# Side-chain swaps in an antibody Fv against HypA

A tryptophan stood out among the charged side chains of this site on the hydrogenase maturation factor HypA, from Pseudomonadota. It lay on a surface built mostly of strands, with a helix and loops completing the site. An antibody Fv was altered there one swap at a time, each step starting from the best design so far, called the template. Every effect described here was computed from a predicted structure of the interface, and neither structures nor outcomes were confirmed by experiment.

Target: MSLTEGVVRILEDQAAEHGFTRVKTVWLEIGELSTVVPESMEFCFDAVARGNPLTEGAKLEIIRVPGTAWCMDCSKSVHVTSRVDLCPDCGGAKLAVTTGEEMRIKEMEVE

Starting Fv: VH: QITLKESGPTLVKPTQTLTLTCTFSGFKFRDHLGDSSWIRQPPGKALEWLALIYFDGDKKNNPSLKSRLTVTKDTSKNQVVLTMTNMDPVDTATYYCARDYAKDRKEYWGQGTLVTVSS VL: DIQMTQSPSSLSTSVGDRVTITCRASQGIKNPLAWYQQKPGKAPKLLIYEASKLASGVASRFSGSGSGTDFTFTISSLQPEDVATYFCQQKNYYPYTFGQGTKLEIK

A model of the two together, with the target as the first chain:
């Protein structure tokens, strides 16, 4: 609920800045390494959006972002599928996640 | 029809600051919000990504140029602005603005503007 | 930065031929790899995104494949309007680096 309330707050701020009155579609990037479950986000968004004239009936479209990390032992970026992965190239544990933890509004269609 | 157009000086002297404006048209800005990028291409050379500004004002700059680049937006004018300080002849290039449009699975690019840096 | 190396640097072939261009990344990337077409005096046009997905309005003779470090762009049957320079771009790691380009001509 707090994450989806944060999304709606961003939409309200953007409506004030850009002068739109209705949100039709939001494209939300959710990283594959994020703790956010897309289905839960969709459910909560529907609940939080209901009763708000700005967001009533708005569609949420989810875009998945692959996880990447810097391997300190290999000095390169590697693909990871979880925050606890070992480096696929060397097996080392010294990884710093660089992408895949995002939750960001990528794009929206408004009225 | 969505279009982007770069505008600004075509000749800049070394050490001067370049300011380029990207103006969007062919859509109601208030109907579609997304992110914008700046890219340059030196004559006969590869494209170089410069910067990205999200619709909320957050941004990413090419690390090799980070202290020289500022990207801002003016939503009331349907514009994104690139400022690049301390210009040098090696910065001579065609400068493009571009915008992702996930709804269409498309990218829109301006026609580009050639900026020449010389005394 | 990730270096993107294209091969060949130039290519001259006949209408109707299959064209293959490769792009090699200096380290592994996932699938945010794009292919662009650029005609003289024009801005680049996106053809392929996410390594293999066709951008809207792009002809089906264009395709892309690959993963990791090796990516391939193919024109199944070259047409006269395909004379251009082609670039790959990785969008996996900032900065989003481009290949040096492949100039395609028709004999």
């Amino acid at each position: 609920m707090s994450l989806t309330e944060g999304v709606v707050r961003i939409l309200e701020d953007q409506a004030a800045e850009h002068g739109f009155t209705r949100v039709k579609t939001v494209w939300l990037e959710i990283g594959e390494l994020s703790t956010v479950v897309p289905e839960s986000m969709e459910f909560c968004f529907d609940a939080v959006a209901r009763g708000n004239p700005l967001t009533e009936g708005a569609k949420l479209e989810i875009i998945r972002v692959p996880g990447t990390a810097w391997c300190m032992d290999c000095s390169k970026s590697v693909h990871v599928t979880s925050r606890v992965d070992l480096c696929p190239d060397c097996g080392g544990a010294k990884l710093a996640v660089t992408t895949g933890e995002e939750m960001r509004i990528k794009e929206m269609e408004v009225e | 029809q969505i279009t982007l157009k770069e505008s600004g000086p075509t000749l800049v002297k070394p050490t001067q600051t370049l300011t380029l404006t990207c103006t969007f048209s062919g859509f109601k800005f208030r109907d579609h919000l997304g992110d914008s990028s700046w890219i340059r291409q030196p004559p006969g050379k590869a494209l170089e990504w410069l910067a990205l500004i999200y619709f909320d004002g957050d941004k990413k700059n090419n690390p090799s140029l980070k202290s020289r680049l500022t990207v801002t937006k003016d939503t009331s004018k349907n514009q994104v602005v690139l400022t690049m300080t301390n210009m040098d002849p090696v910065d001579t290039a065609t400068y493009y603005c571009a915008r992702d449009y996930a709804k269409d699975r498309k990218e829109y690019w301006g026609q580009g503007t050639l900026v020449t840096v010389s005394s | 930065d990730i270096q993107m190396t294209q091969s060949p640097s130039s290519l001259s072939t006949s209408v109707g031929d299959r064209v293959t261009i490769t792009c090699r990344a200096s380290q592994g990337i996932k699938n945010p790899l794009a292919w662009y077409q650029q005609k003289p005096g024009k801005a680049p046009k996106l053809l392929i995104y996410e390594a293999s997905k066709l951008a809207s309005g792009v002809a089906s003779r264009f395709s892309g494949s690959g993963s990791g470090t090796d990516f391939t762009f193919t024109i199944s049957s070259l047409q006269p309007e395909d004379v251009a320079t082609y670039f790959c771009q990785q969008k996996n790691y900032y900065p989003y680096t481009f290949g040096q380009g492949t100039k395609l001509e028709i004999k």

Numbering is sequential along each chain and follows no antibody scheme. Binder residues are marked VH or VL, and unmarked residues belong to HypA.

Step 1. The swap VH Y54F removed the hydroxyl from a CDR-H2 tyrosine that rested against target R104. Predicted binding was about the same, and the starting design remained the template. Phenylalanine still lay against R104, which suggested that this contact did not need the hydroxyl. Elsewhere, VH R30 lost its hydrogen bond to the backbone of G19.

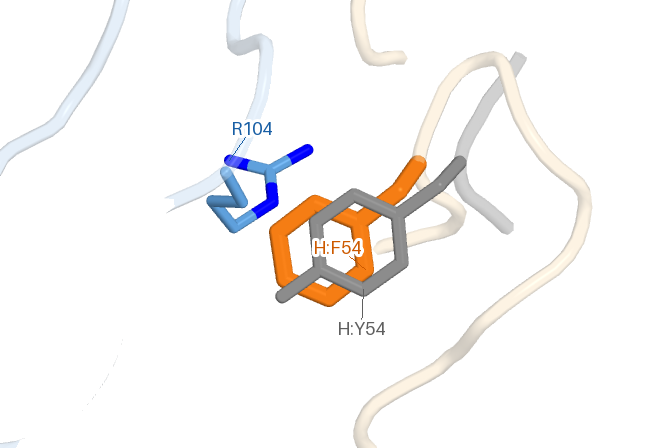
VH Y54F is shown beside target R104, with the old side chain in gray, the new one in orange and the target in blue. Throughout, dashed lines are the polar contacts of just the one model drawn; the text counts only contacts that most of the models share.

Step 2. In CDR-H3, VH Y101K put lysine in place of a tyrosine that only grazed target E107. Predicted affinity hardly moved, so the template was kept. The lysine was just as peripheral, and VH K103 stopped packing against E109. A positive charge near a glutamate can be useful, but this one formed no salt bridge, which may explain why it added nothing.

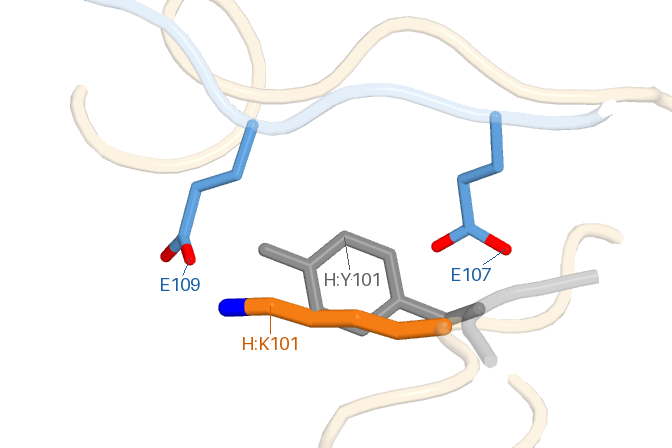
VH Y101K is shown with target E107 and E109.

Step 3. VH A102K lengthened a CDR-H3 residue whose backbone was hydrogen-bonded to target E107. The swap was computed to be neutral and was not carried forward. Lysine preserved that bond and lay against W27, I63, K106 and E107. VL N92 also reached P66, while VH R30 lost its bond to G19. The cost of confining a flexible, charged side chain may have offset the broader contact.

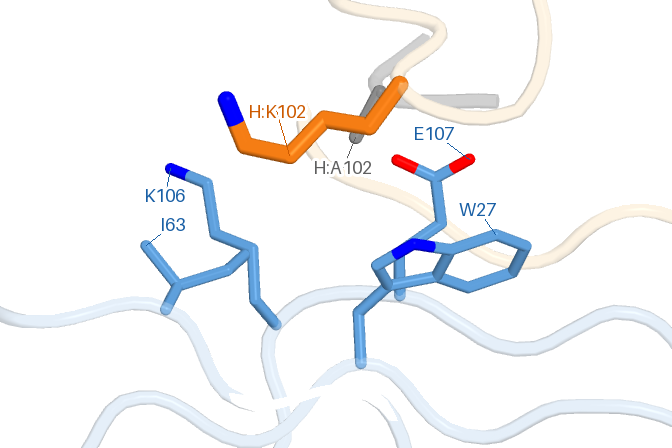
VH A102K appears among target W27, I63, K106 and E107.

Step 4. VH D100F replaced the CDR-H3 aspartate that formed a salt bridge with target K106. Predicted binding was neither stronger nor weaker, and the template stood. The salt bridge disappeared, and the ring merely brushed E107. VH D35 also paired with K106 in the template, so the lost interaction may have been partly redundant.

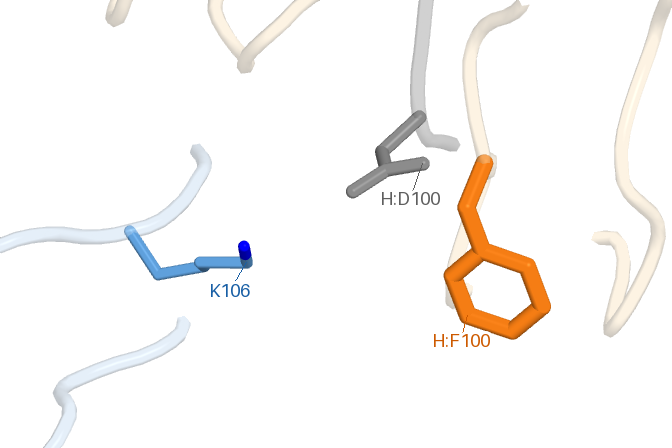
VH D100F is drawn with target K106.

Step 5. VH K103R exchanged one basic residue for another in CDR-H3, where lysine lay against target W27 and E109 and paired with the latter's charge. Predicted affinity stayed level, leaving the template unchanged. Arginine kept the W27 contact and the salt bridge but no longer packed against E109, and VL P32 met P66. Both side chains offer a long stem and a positive tip, which probably made them interchangeable here.

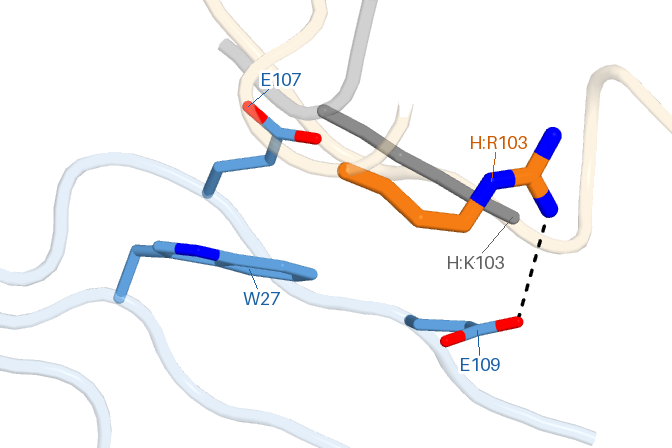
VH K103R is shown with target W27, E107 and E109.

Step 6. VH D58L substituted a nonpolar side chain for a CDR-H2 aspartate that was salt-bridged to target R104. There was little change in predicted binding, and the swap was set aside. Leucine made only glancing contact with R104, and the bond from VH R30 to G19 was lost. VH D56 still paired with the arginine and perhaps sufficed to balance its charge.

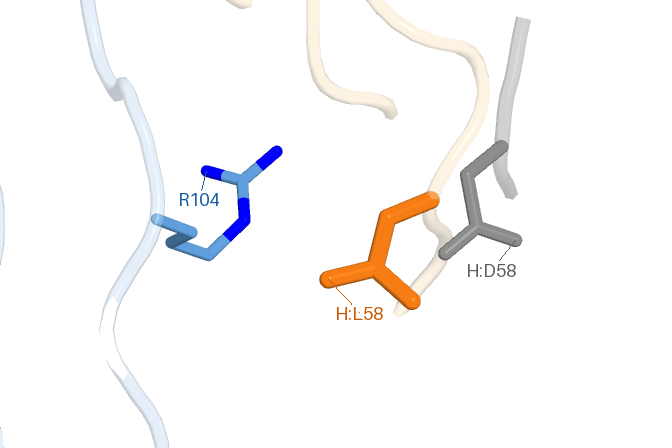
VH D58L is drawn alongside target R104.

Step 7. VH D58Q replaced the same partner of R104 with a polar but uncharged residue. Predicted affinity was essentially that of the template, which was retained. Glutamine found no lasting contact with HypA, although the backbone of VL G28 gained a hydrogen bond to H79. Together with the leucine variant, this implied that the charge at VH 58 was dispensable in the starting design.

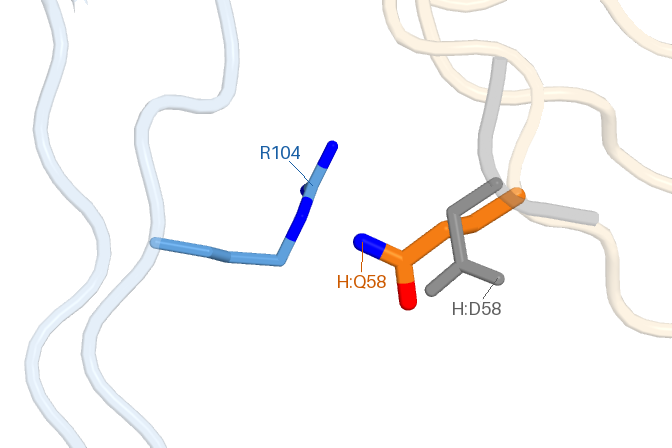
VH D58Q appears with target R104.

Step 8. VH Y54D put an acid where the CDR-H2 tyrosine ring had leaned on target R104. The computed effect on binding was negligible, and the template stayed. Aspartate scarcely reached R104, and VH D56 and VH D58 lost their salt bridges to it. VH D56 now lay near the like charge of E17, and VH R30 let go of G19. The contacts did not explain why these losses cost so little.

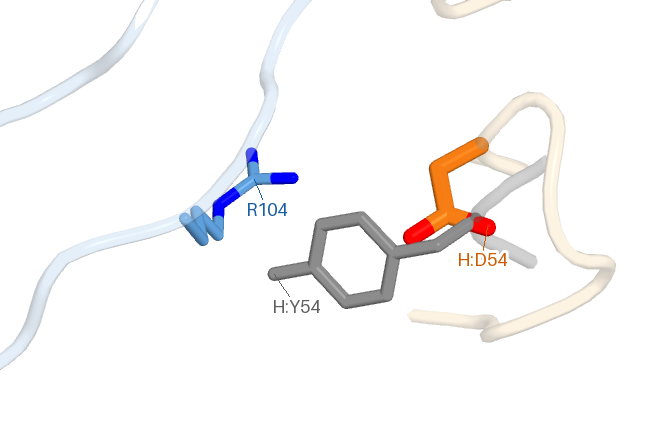
VH Y54D is shown with target R104.

Step 9. VL N31P introduced proline into CDR-L1, replacing an asparagine that had no consistent contact with the target. Predicted binding remained much as before, so the swap was not adopted. The new proline did not engage HypA either, though its neighbor VL P32 settled against P66. Proline restricts the backbone, but any stiffening of this loop apparently mattered little.

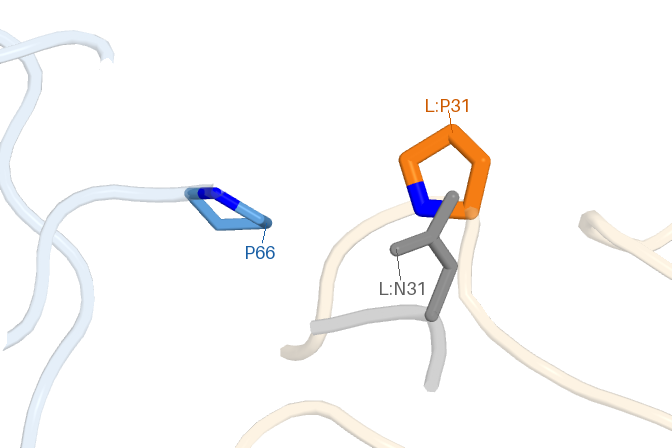
VL N31P is drawn with target P66.

Step 10. VL N31V placed a small, branched side chain at the same unengaged position. Predicted affinity neither rose nor fell appreciably, and the starting design was still the template. Valine also made no stable contact. Since asparagine, proline and valine fared alike, this side chain probably lay outside the working interface.

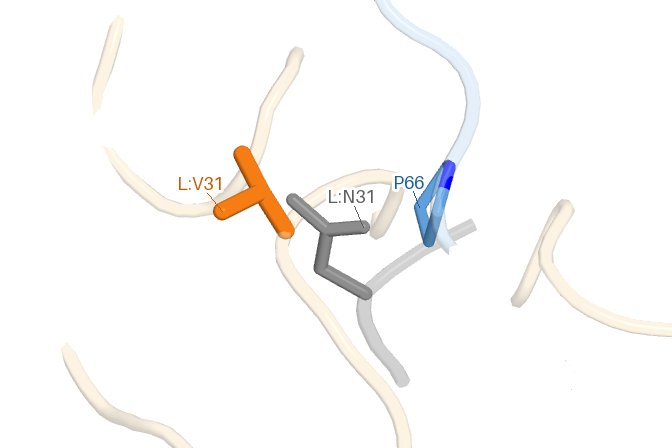
VL N31V is shown with target P66.

Step 11. VH F55L exchanged an aromatic side chain for an aliphatic one in CDR-H2, where phenylalanine touched target Q14 on the helix and I105, K106 and M108 on a strand. Predicted binding was much stronger, and this variant became the template. Leucine kept Q14 and M108, gave up I105 and K106, and reached E107. The smaller side chain may have fitted more easily between helix and strand, although the contacts alone did not account for so large a gain.

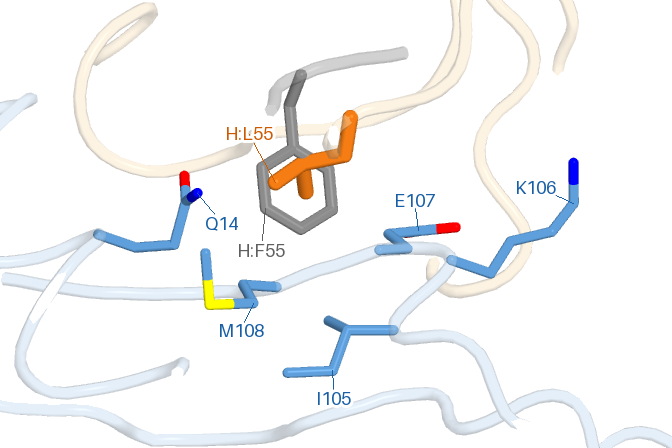
VH F55L appears among target Q14, I105, K106, E107 and M108.

Step 12. On the template carrying VH L55, the swap VH Y54V shortened the adjacent residue, whose ring lay against target R104. Predicted affinity fell sharply, and the tyrosine was kept. Valine still touched R104, but the arginine lost its salt bridges with VH D56 and VH D58 and paired with VH D35 instead. VH H32 also came against E109. A ring at VH 54 may have held R104 toward the CDR-H2 acids, since phenylalanine preserved those pairings while aspartate and valine did not. Their loss had been tolerated in step 8, however, so either they mattered more in this template or the penalty had another source.

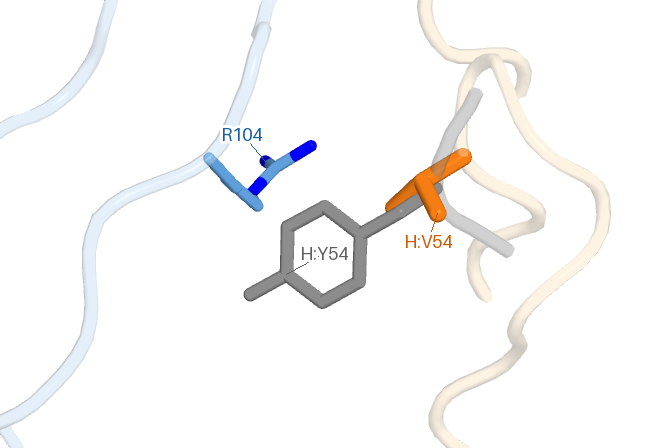
VH Y54V is drawn beside target R104.

Step 13. VH D31V replaced a CDR-H1 aspartate that met target V110 through a hydrogen bond between backbones. Predicted affinity was higher, and the swap joined VH L55 in the template. The Fv shifted on its target, with valine nestling against F20, M108 and V110 and bonding through its backbone to that of M108. VH F29 took over the backbone bond to V110, VH R30 formed a salt bridge with E107 as VH H32 left it, and VH L33 traded F20 for Q14. A nonpolar side chain that favors extended backbones probably suited this hydrophobic patch better than an acid did, though the wider rearrangement may have contributed.

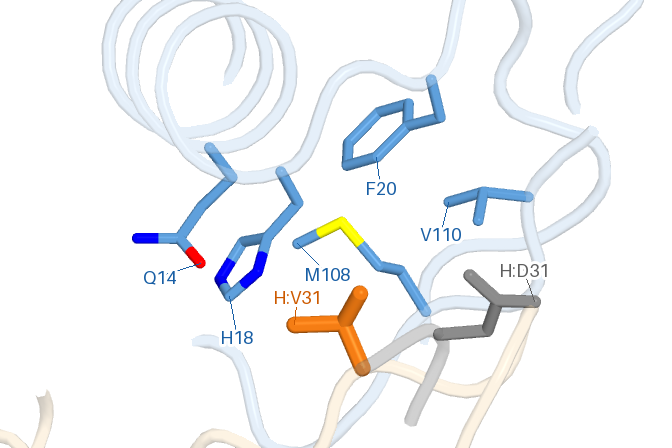
VH D31V is shown with target Q14, H18, F20, M108 and V110, with the old binder laid onto the new pose.

Step 14. VL N92L changed a CDR-L3 asparagine that, in the current template, touched target H79 and formed a hydrogen bond with it. The swap was computed to be favorable and was carried into the template. Leucine lay against P66 and T68 instead, and VL K30 also parted from H79. Covering the proline ring and the nearby threonine was plausibly worth more than a hydrogen bond for which water could compete.

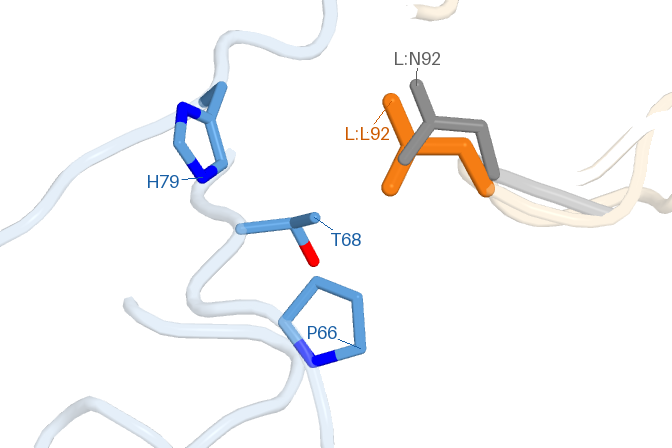
VL N92L appears with target P66, T68 and H79.

Step 15. VL P32F put an aromatic ring in place of a CDR-L1 proline that had no persistent contact with HypA. Predicted binding was about equal to that of the template, which was left as it was. Phenylalanine reached P66, and VL K30 regained its contact with H79. With VL L92 already against P66, there may have been little left to gain from that surface.

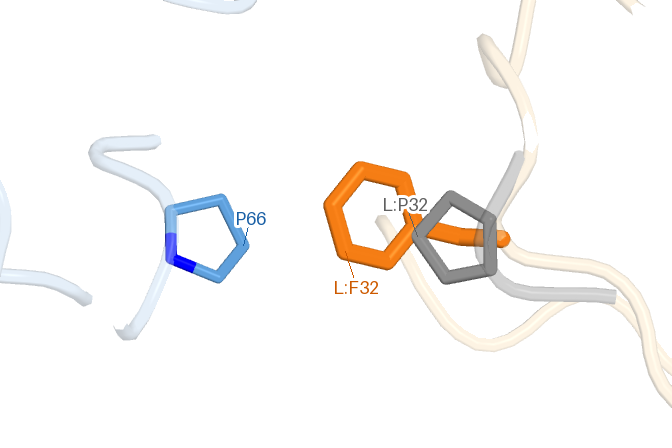
VL P32F is drawn with target P66.

The best design of the series carried VH F55L, VH D31V and VL N92L, and its predicted binding was far stronger than that of the starting Fv.

Final Fv: VH: QITLKESGPTLVKPTQTLTLTCTFSGFKFRVHLGDSSWIRQPPGKALEWLALIYLDGDKKNNPSLKSRLTVTKDTSKNQVVLTMTNMDPVDTATYYCARDYAKDRKEYWGQGTLVTVSS VL: DIQMTQSPSSLSTSVGDRVTITCRASQGIKNPLAWYQQKPGKAPKLLIYEASKLASGVASRFSGSGSGTDFTFTISSLQPEDVATYFCQQKLYYPYTFGQGTKLEIK

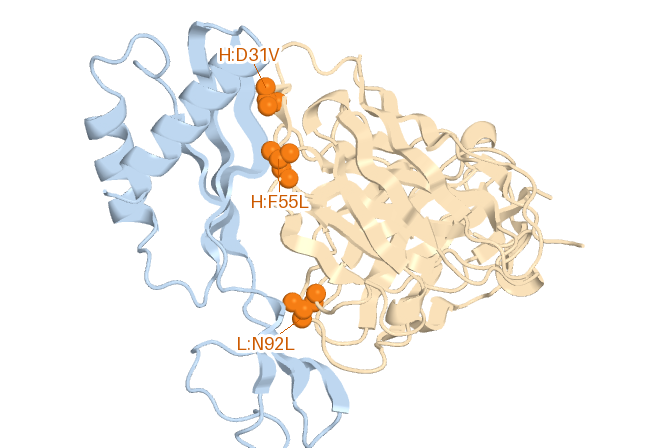
The whole final complex is shown with HypA in pale blue, the Fv in pale orange and the side chains that differ from the start as orange spheres.

The predictions favored a binder that followed the target strand from R104 to E111, combining backbone hydrogen bonds with complementary charges. In the confidently modelled final interface, VH F29, VH V31, VH L33 and VH G34 bonded to that strand's backbone. VH D56 and VH D58 paired with R104, VH D100 with K106, VH R30 with E107 and VH K103 with E109. VH A102 and VH K103 covered W27, while VL Y93 lay against T68, S77 and V78, and VL Y94 against T98 and T99.

The gains in predicted affinity came from aliphatic side chains of modest size: valine at VH 31 against F20, M108 and V110, leucine at VL 92 against P66 and T68, and leucine at VH 55. The last showed no steady target contact in the final pose, so its merit may have lain in removing the bulk of phenylalanine. At VH 54 the predictions favored keeping an aromatic ring against R104 and avoiding valine. They gave no reason to add lysine at VH 101 or VH 102, or to alter VL 31 or VL 32, even where doing so brought more of the binder into contact with HypA.